# Binding a strand edge and its neighboring helix in a DUF2007 protein

An exposed strand edge and a helix face ask different things of a partner. The strand offers backbone hydrogen bonds, which require close alignment, while the helix presents nonpolar side chains bordered by polar and acidic ones. This site, on a DUF2007 domain-containing protein from Thermoplasmata, combined both problems.

Target sequence: MHVKSKIMLTYENEKTAKNIQQALKIDDGIFVKSIIQNNELHAVIENRSISSFLQTIDDYLSCVSVAENIVNSNSKNIGDEKKS

Starting minibinder, 93 residues: IKSAVLELEVSEPLLLPLLAEAFRREARERRVRIVVEEVRGEDGGEMIVLKFENRDSDYVGVEELRRIIREAVEEAEEILEEILREERRRRRR

This is the structural model for those sequences.
């Protein structure tokens, strides 16, 4: 089995997307490459099983969550996760 | 995030409709709007395009997105495994 995927995250503007990308680069545990196009982060994930895909995308989004917390603490905004 | 799009192509043709149904079920249970489109990829694989946006606000929570993806994928995988187990039984009998 082969799983090919692309995830695209849209932010309010290019500056926000750049800030998230920079925070992702600080996280040494991330192996998914994110590229920026305008106000969007794009990541391509390729795996040999759906289970590996789930692990990879979940790890990526976990890193995105941490990056958002870092960016938000710099701007003193409320976190996206206060509503569950 | 304001919105997210996930494009997913799998080589196992039985898995894709299971994923589509699982994500559609999640859409009924969540405040996040999920639009599921099924298309054929040019490489011979089937593909789904999942569009996520929050119906009640201007953004989607990343942790909620993680839960949606995990639950839908785990459900689809469990159903696929059951189908494949039944196929192995028929071959043996």
């Amino acid at each position: 089995m082969h799983v090919k995927s692309k995830i695209m995250l849209t932010y309010e503007n290019e500056k926000t997307a750049k800030n998230i990308q920079q925070a992702l680069k600080i996280d040494d545990g991330i192996f998914v490459k994110s590229i920026i196009q305008n106000n969007e982060l794009h990541a391509v994930i390729e795996n040999r099983s759906i289970s590996s895909f789930l692990q990879t995308i979940d790890d990526y989004l976990s890193c995105v969550s941490v990056a958002e917390n870092i960016v938000n603490s710099n701007s003193k905004n409320i976190g996206d996760e206060k509503k569950s | 995030i304001k919105s997210a799009v996930l494009e997913l192509e799998v080589s196992e043709p039985l898995l894709l409709p299971l994923l589509a149904e699982a994500f559609r079920r999640e859409a009924r249970e969540r405040r996040v709007r999920i639009v599921v489109e099924e298309v054929r990829g040019e490489d011979g694989g089937e593909m789904i395009v999942l569009k996520f946006e929050n119906r009640d606000s201007d953004y989607v929570g990343v942790e909620e997105l993680r839960r949606i993806i995990r639950e839908a994928v785990e459900e689809a995988e469990e159903i696929l495994e059951e189908i494949l187990r039944e196929e192995r039984r028929r071959r043996r009998r």

All structures and effects described here were predicted by modelling, and none was tested by experiment. Each design made changes to the incumbent, the best binder so far, and only an improvement was carried forward. Changes came in pairs, so explanations are inferences.

## The long helix and the amino terminus

The first design combined V62Y and R66W in the binder's second helix. Val62 had rested against target Leu61, Val64 and Ser65, while Arg66 formed a salt bridge with target Asp58. The predicted effect was neutral. The tyrosine hydrogen-bonded to target Tyr11 and Glu68, but binder positions 66 and 70 both lost their bridges to Asp58, perhaps cancelling any gain.

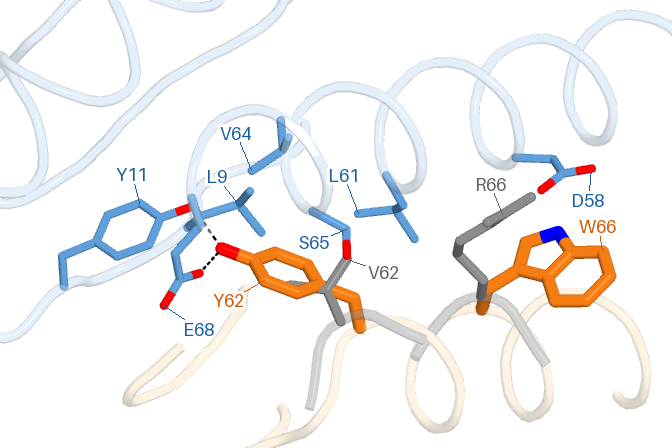
V62Y and R66W near target Tyr11, Asp58 and Glu68, with old side chains gray, new ones orange and target residues blue. Each close-up shows one of several predicted models, with close polar atoms joined by dashes; the description keeps to bonds found in a majority of the models.

R30L altered a loop residue with no lasting target contact, and E77M replaced a helix glutamate that touched target Ile50 and hydrogen-bonded to Ser51. The prediction was essentially unchanged. Methionine kept only the Ile50 contact, suggesting that the hydrogen bond was dispensable.

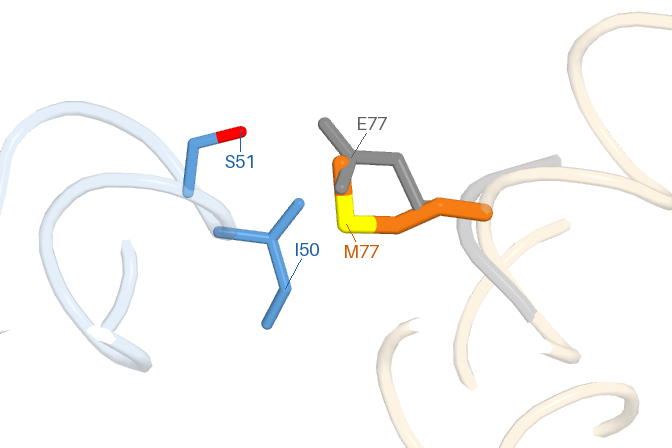
E77M beside target Ile50 and Ser51.

I1S replaced the terminal isoleucine, which lay against target Leu9 and Tyr11, while L80Y enlarged a helix residue that grazed target Met1. The predicted effect was positive, and this design became the incumbent. The backbone of binder Ser1 hydrogen-bonded to target Glu68, Tyr80 settled against target Met1, and binder Ser3 gained a hydrogen bond to target Thr10. Either change could have helped secure an end of the paired strand.

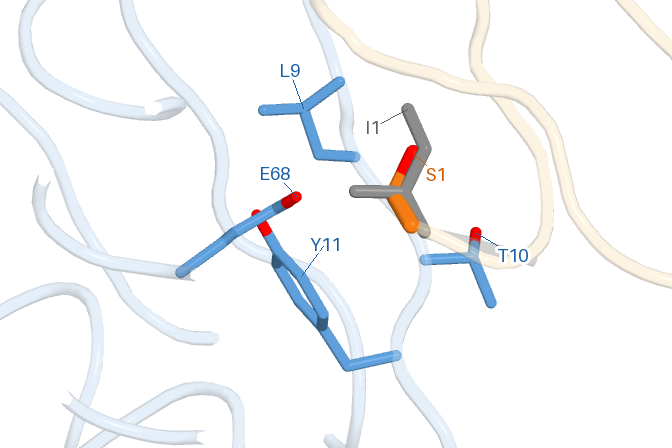
I1S among target Leu9, Thr10, Tyr11 and Glu68.

Next came Y59E, in a loop then without steady target contact, and R70Y, at a helix arginine that touched target Leu54 and paired with Asp58. The predicted effect was negligible. Tyrosine retained the Leu54 contact, and its broad ring may have compensated for the lost salt bridge.

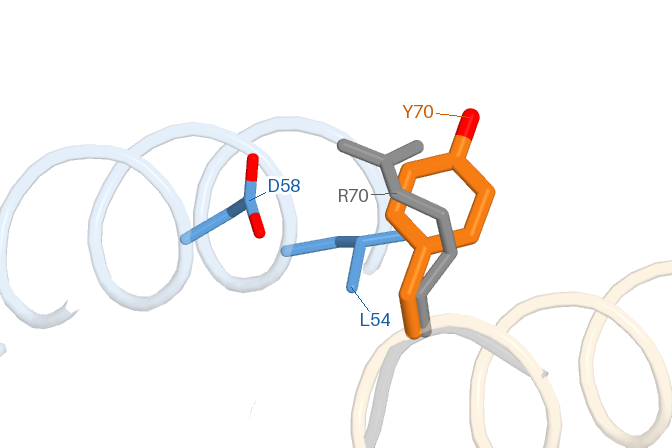
R70Y beside target Leu54 and Asp58.

## The paired strand and its flanks

K2L and E9Q removed charges from the binder's first strand. Lys2 had paired through its backbone with target Thr10 and touched Tyr11, while Glu9 paired with target Lys4. Their predicted effect was positive, giving a new incumbent. The contacts stayed the same and did not explain the gain, although leucine's good strand propensity may have contributed.

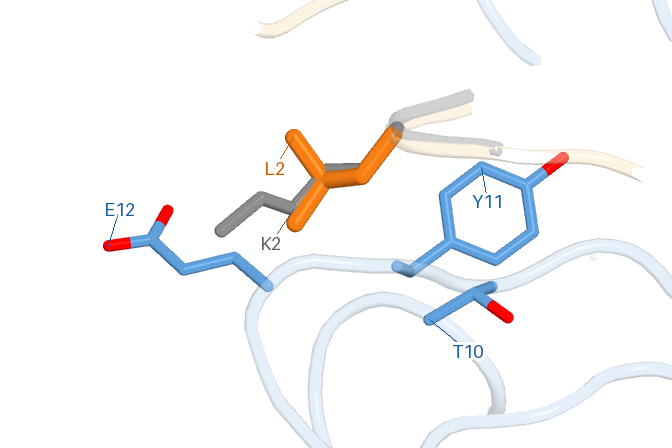
K2L near target Thr10, Tyr11 and Glu12.

Q9N shortened the residue opposite target Lys4, and L15F enlarged a first-helix leucine that touched target Met1 and Ile50. Here the predicted effect was negative. Both residues kept their partners, leaving the cause unclear; asparagine's weaker strand preference or crowding by the ring was plausible.

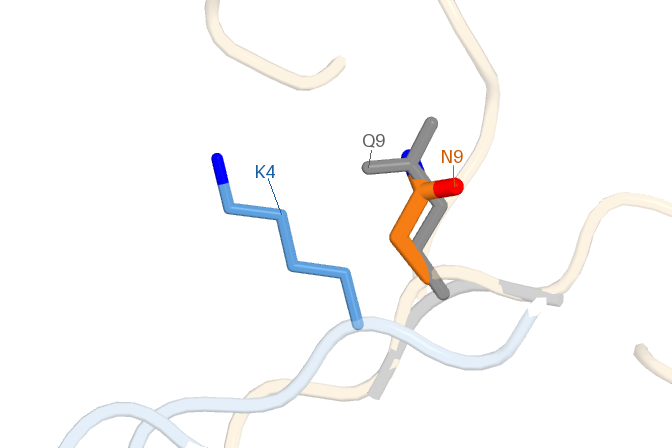
Q9N opposite target Lys4.

L15M revisited that leucine, together with R70L at the arginine contacting target Leu54 and Asp58. This pair also had a negative predicted effect. Binder Met15 lost target Met1, and Leu70 kept Leu54 without the salt bridge. Since R70Y had lost the same bridge without penalty, poorer packing may have mattered more.

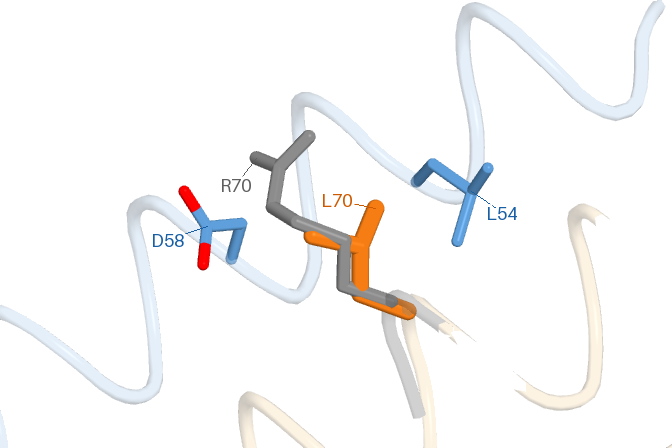
R70L beside target Leu54 and Asp58.

L2I changed the branching of the residue next to target Thr10 and Tyr11, while E63Q neutralized a helix residue hydrogen-bonded to target Ser65. The prediction hardly moved. Isoleucine preserved the strand pairing and glutamine the hydrogen bond, which apparently needed no charge.

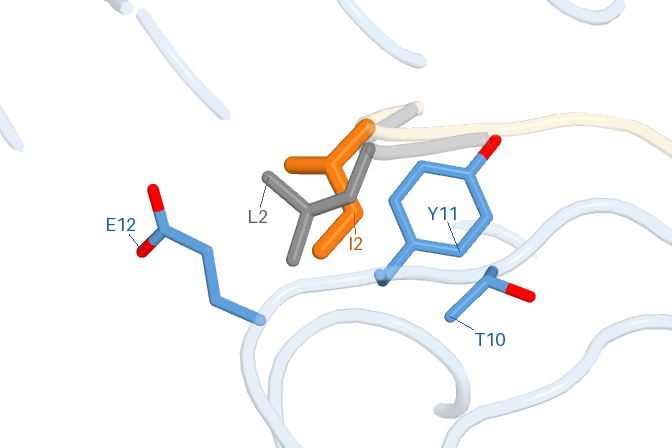
L2I near target Thr10, Tyr11 and Glu12.

L2F and E7Y put aromatic rings on the strand, where Leu2 had paired with target Thr10, and Glu7 had paired with target Lys6 and touched Met8. The predicted effect was negative. Binder Tyr7 kept its pairing, but Phe2 lost its own and shifted to target Leu9, while binder Ser1 released target Tyr11 and Glu68. The strand's end seemed to have been displaced.

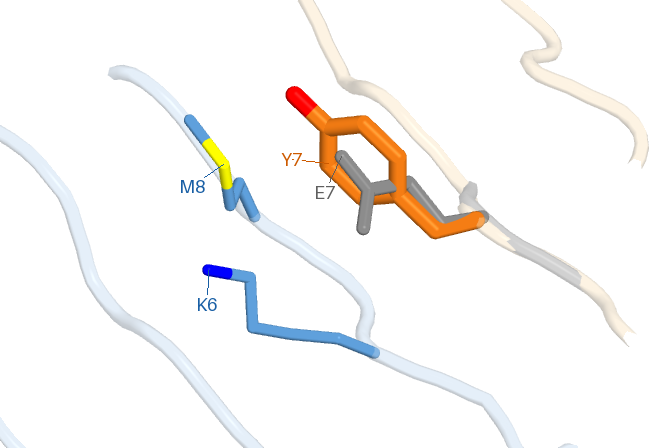
E7Y beside target Lys6 and Met8.

E12A trimmed a loop residue touching target Met1, and L19I reshaped a first-helix residue touching target Ile50. The net predicted effect was neutral. Both contacts became faint, suggesting some tolerance at this margin.

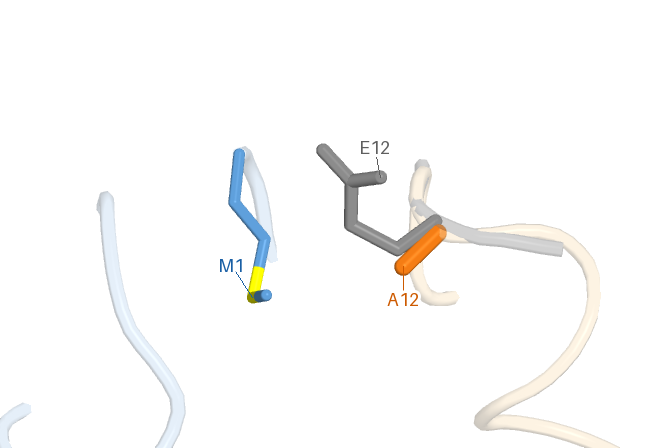
E12A near target Met1.

A4Q and E7Q introduced glutamines into the strand, at an alanine skimming target Met8 and Leu9 and the glutamate contacting target Lys6 and Met8. No appreciable effect was predicted. Binder Gln4 reached target Leu9 and Gln7 kept the glutamate's partners, so the charge at position 7 appeared unnecessary.

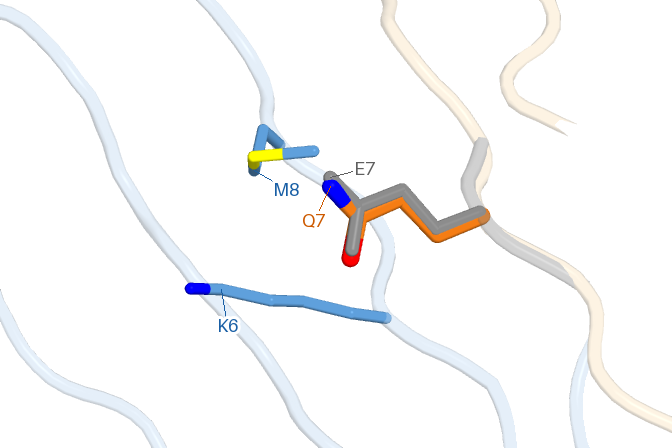
E7Q beside target Lys6 and Met8.

## Where strand and helix packing meet

L6A shortened a strand leucine lying against target Ile7, Phe53 and Ile57, while V62Y again replaced the valine by target Leu61, Val64 and Ser65. Together they had a negative predicted effect. Tyrosine hydrogen-bonded to target Glu68, but alanine could not reach Phe53 or Ile57, and the binder's first two residues lost their hydrogen bonds. V62Y had been tolerated earlier in another background, making the lost leucine the likelier cause.

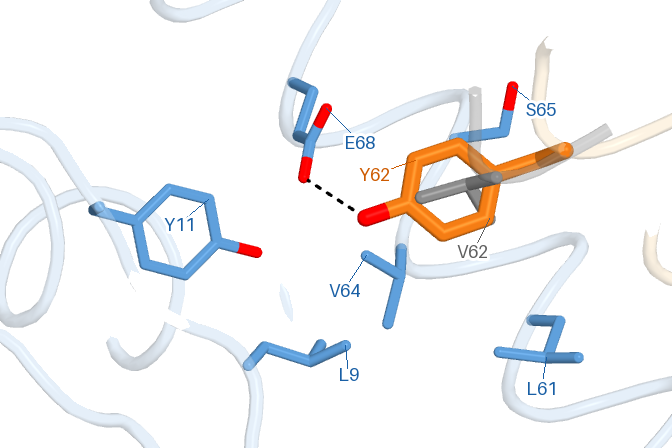
V62Y near target Leu61, Val64, Ser65 and Glu68.

S1W replaced the serine that touched target Leu9 and Tyr11 and bonded through its backbone to Glu68; E7I replaced the glutamate beside target Lys6 and Met8. The effect was predicted to be negative. Tryptophan kept the packing but lost the Glu68 bond, and isoleucine lost Met8. Either loss could have loosened the strand.

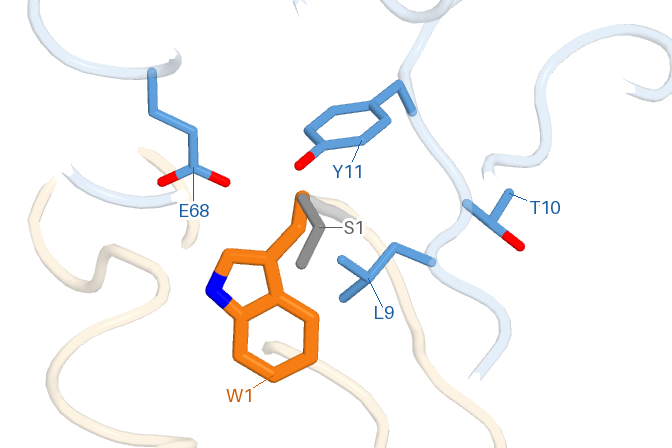
S1W among target Leu9, Thr10, Tyr11 and Glu68.

L19A and L65F altered helix leucines that touched target Ile50 and Leu61, respectively. A negative predicted effect followed. Alanine no longer reached the target, and although phenylalanine kept Leu61, binder Leu6, Leu15 and Val62 each lost a contact. Redistributing bulk may have disturbed the shared hydrophobic surface.

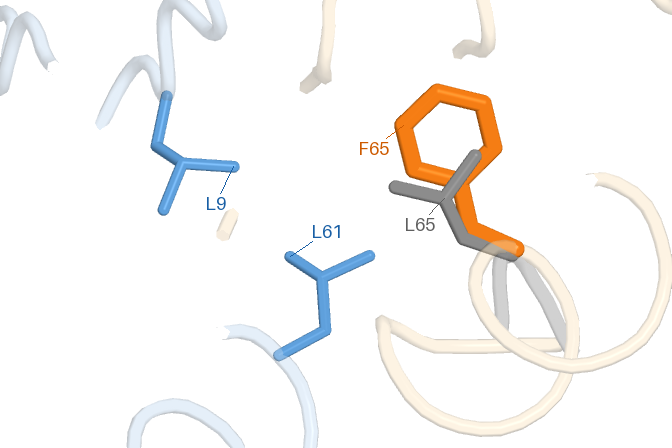
L65F near target Leu9 and Leu61.

E12P constrained the loop beside target Met1, and I69V shortened a helix residue resting on target Ile57. Their predicted effect was negative. Both kept their partners, but binder Ser11 lost some of its hold on target His2. Proline may have distorted the loop, or valine may have filled its space less well.

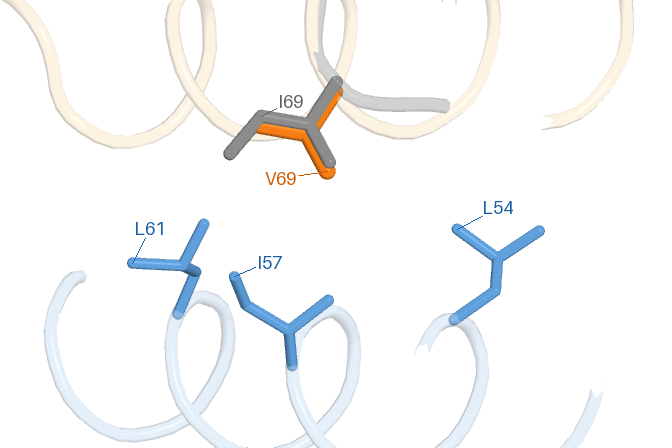
I69V near target Leu54, Ile57 and Leu61.

## Polar contacts along the rim

S1L and S3K replaced serines that hydrogen-bonded to target Glu68 and Thr10, respectively. The predicted effect was negative. Binder Leu1 packed without the Glu68 bond, while Lys3 retained backbone pairing but lost the additional bond to Thr10. Small polar residues seemed better suited to this end.

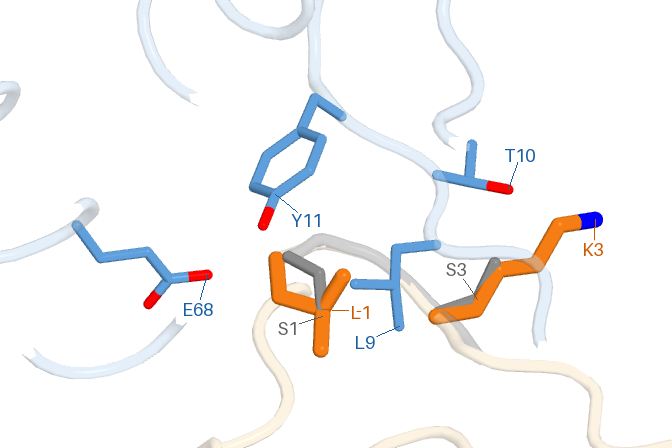
S1L and S3K near target Leu9, Thr10, Tyr11 and Glu68.

E12M changed the loop residue touching target Met1, and R70K changed the arginine contacting target Leu54 and Asp58. For this pair, the predicted effect was negative. Both kept their packing, but lysine formed no salt bridge, and binder Leu15 lost target Met1. Preserving the charge did not preserve the pairing, though either change could have caused the decline.

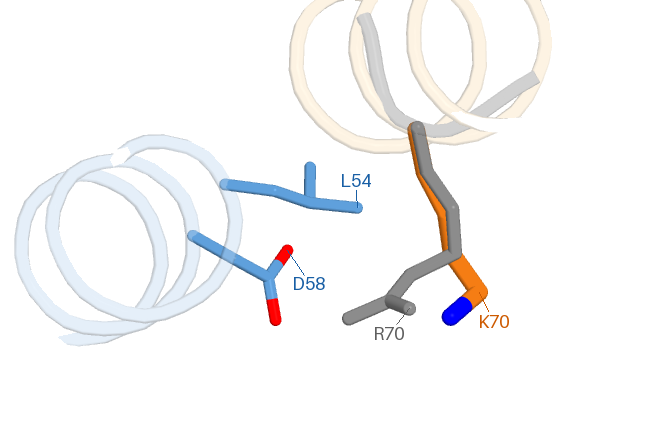
R70K beside target Leu54 and Asp58.

## What the site favored

The best design carried I1S, K2L, E9Q and L80Y. Its predicted effect relative to the start was strongly positive, and its interface was modelled with confidence.

Final sequence: SLSAVLELQVSEPLLLPLLAEAFRREARERRVRIVVEEVRGEDGGEMIVLKFENRDSDYVGVEELRRIIREAVEEAEEIYEEILREERRRRRR

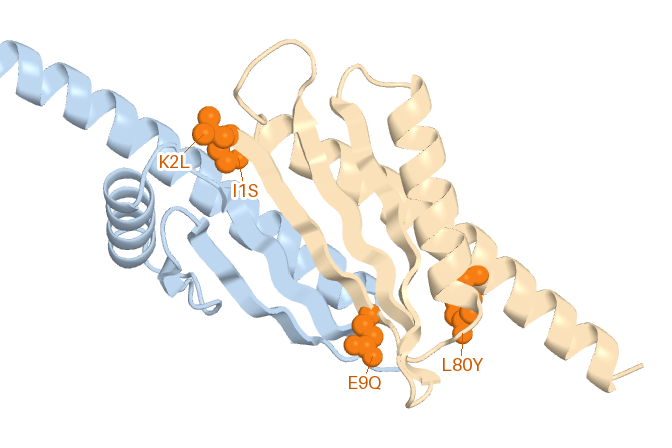
The final complex, with the target pale blue, the binder pale orange and side chains that differ from the start as orange spheres.

The predictions favored a binder strand paired continuously from target His2 to Thr10. Its beginning suited small polar residues at positions 1 and 3 and leucine or isoleucine at position 2, while glutamine served at position 9.

Aliphatic side chains covered the target helix: binder Leu6 met Phe53 and Ile57, Leu15 met Ile50, Leu65 met Leu61, and Ile69 met Ile57. Binder Leu8 and Val73, never varied, extended this surface, and Tyr80 covered target Met1. At the rim, binder Arg66 and Arg70 paired with target Asp58, although aromatic replacements were tolerated.

With the caution that no change was tested alone, the predictions argued against bulk at binder positions 1 and 3, aromatic rings at 2, 15 and 65, smaller side chains at 6 and 69, alanine at 19, proline or methionine at 12, and leucine or lysine at 70.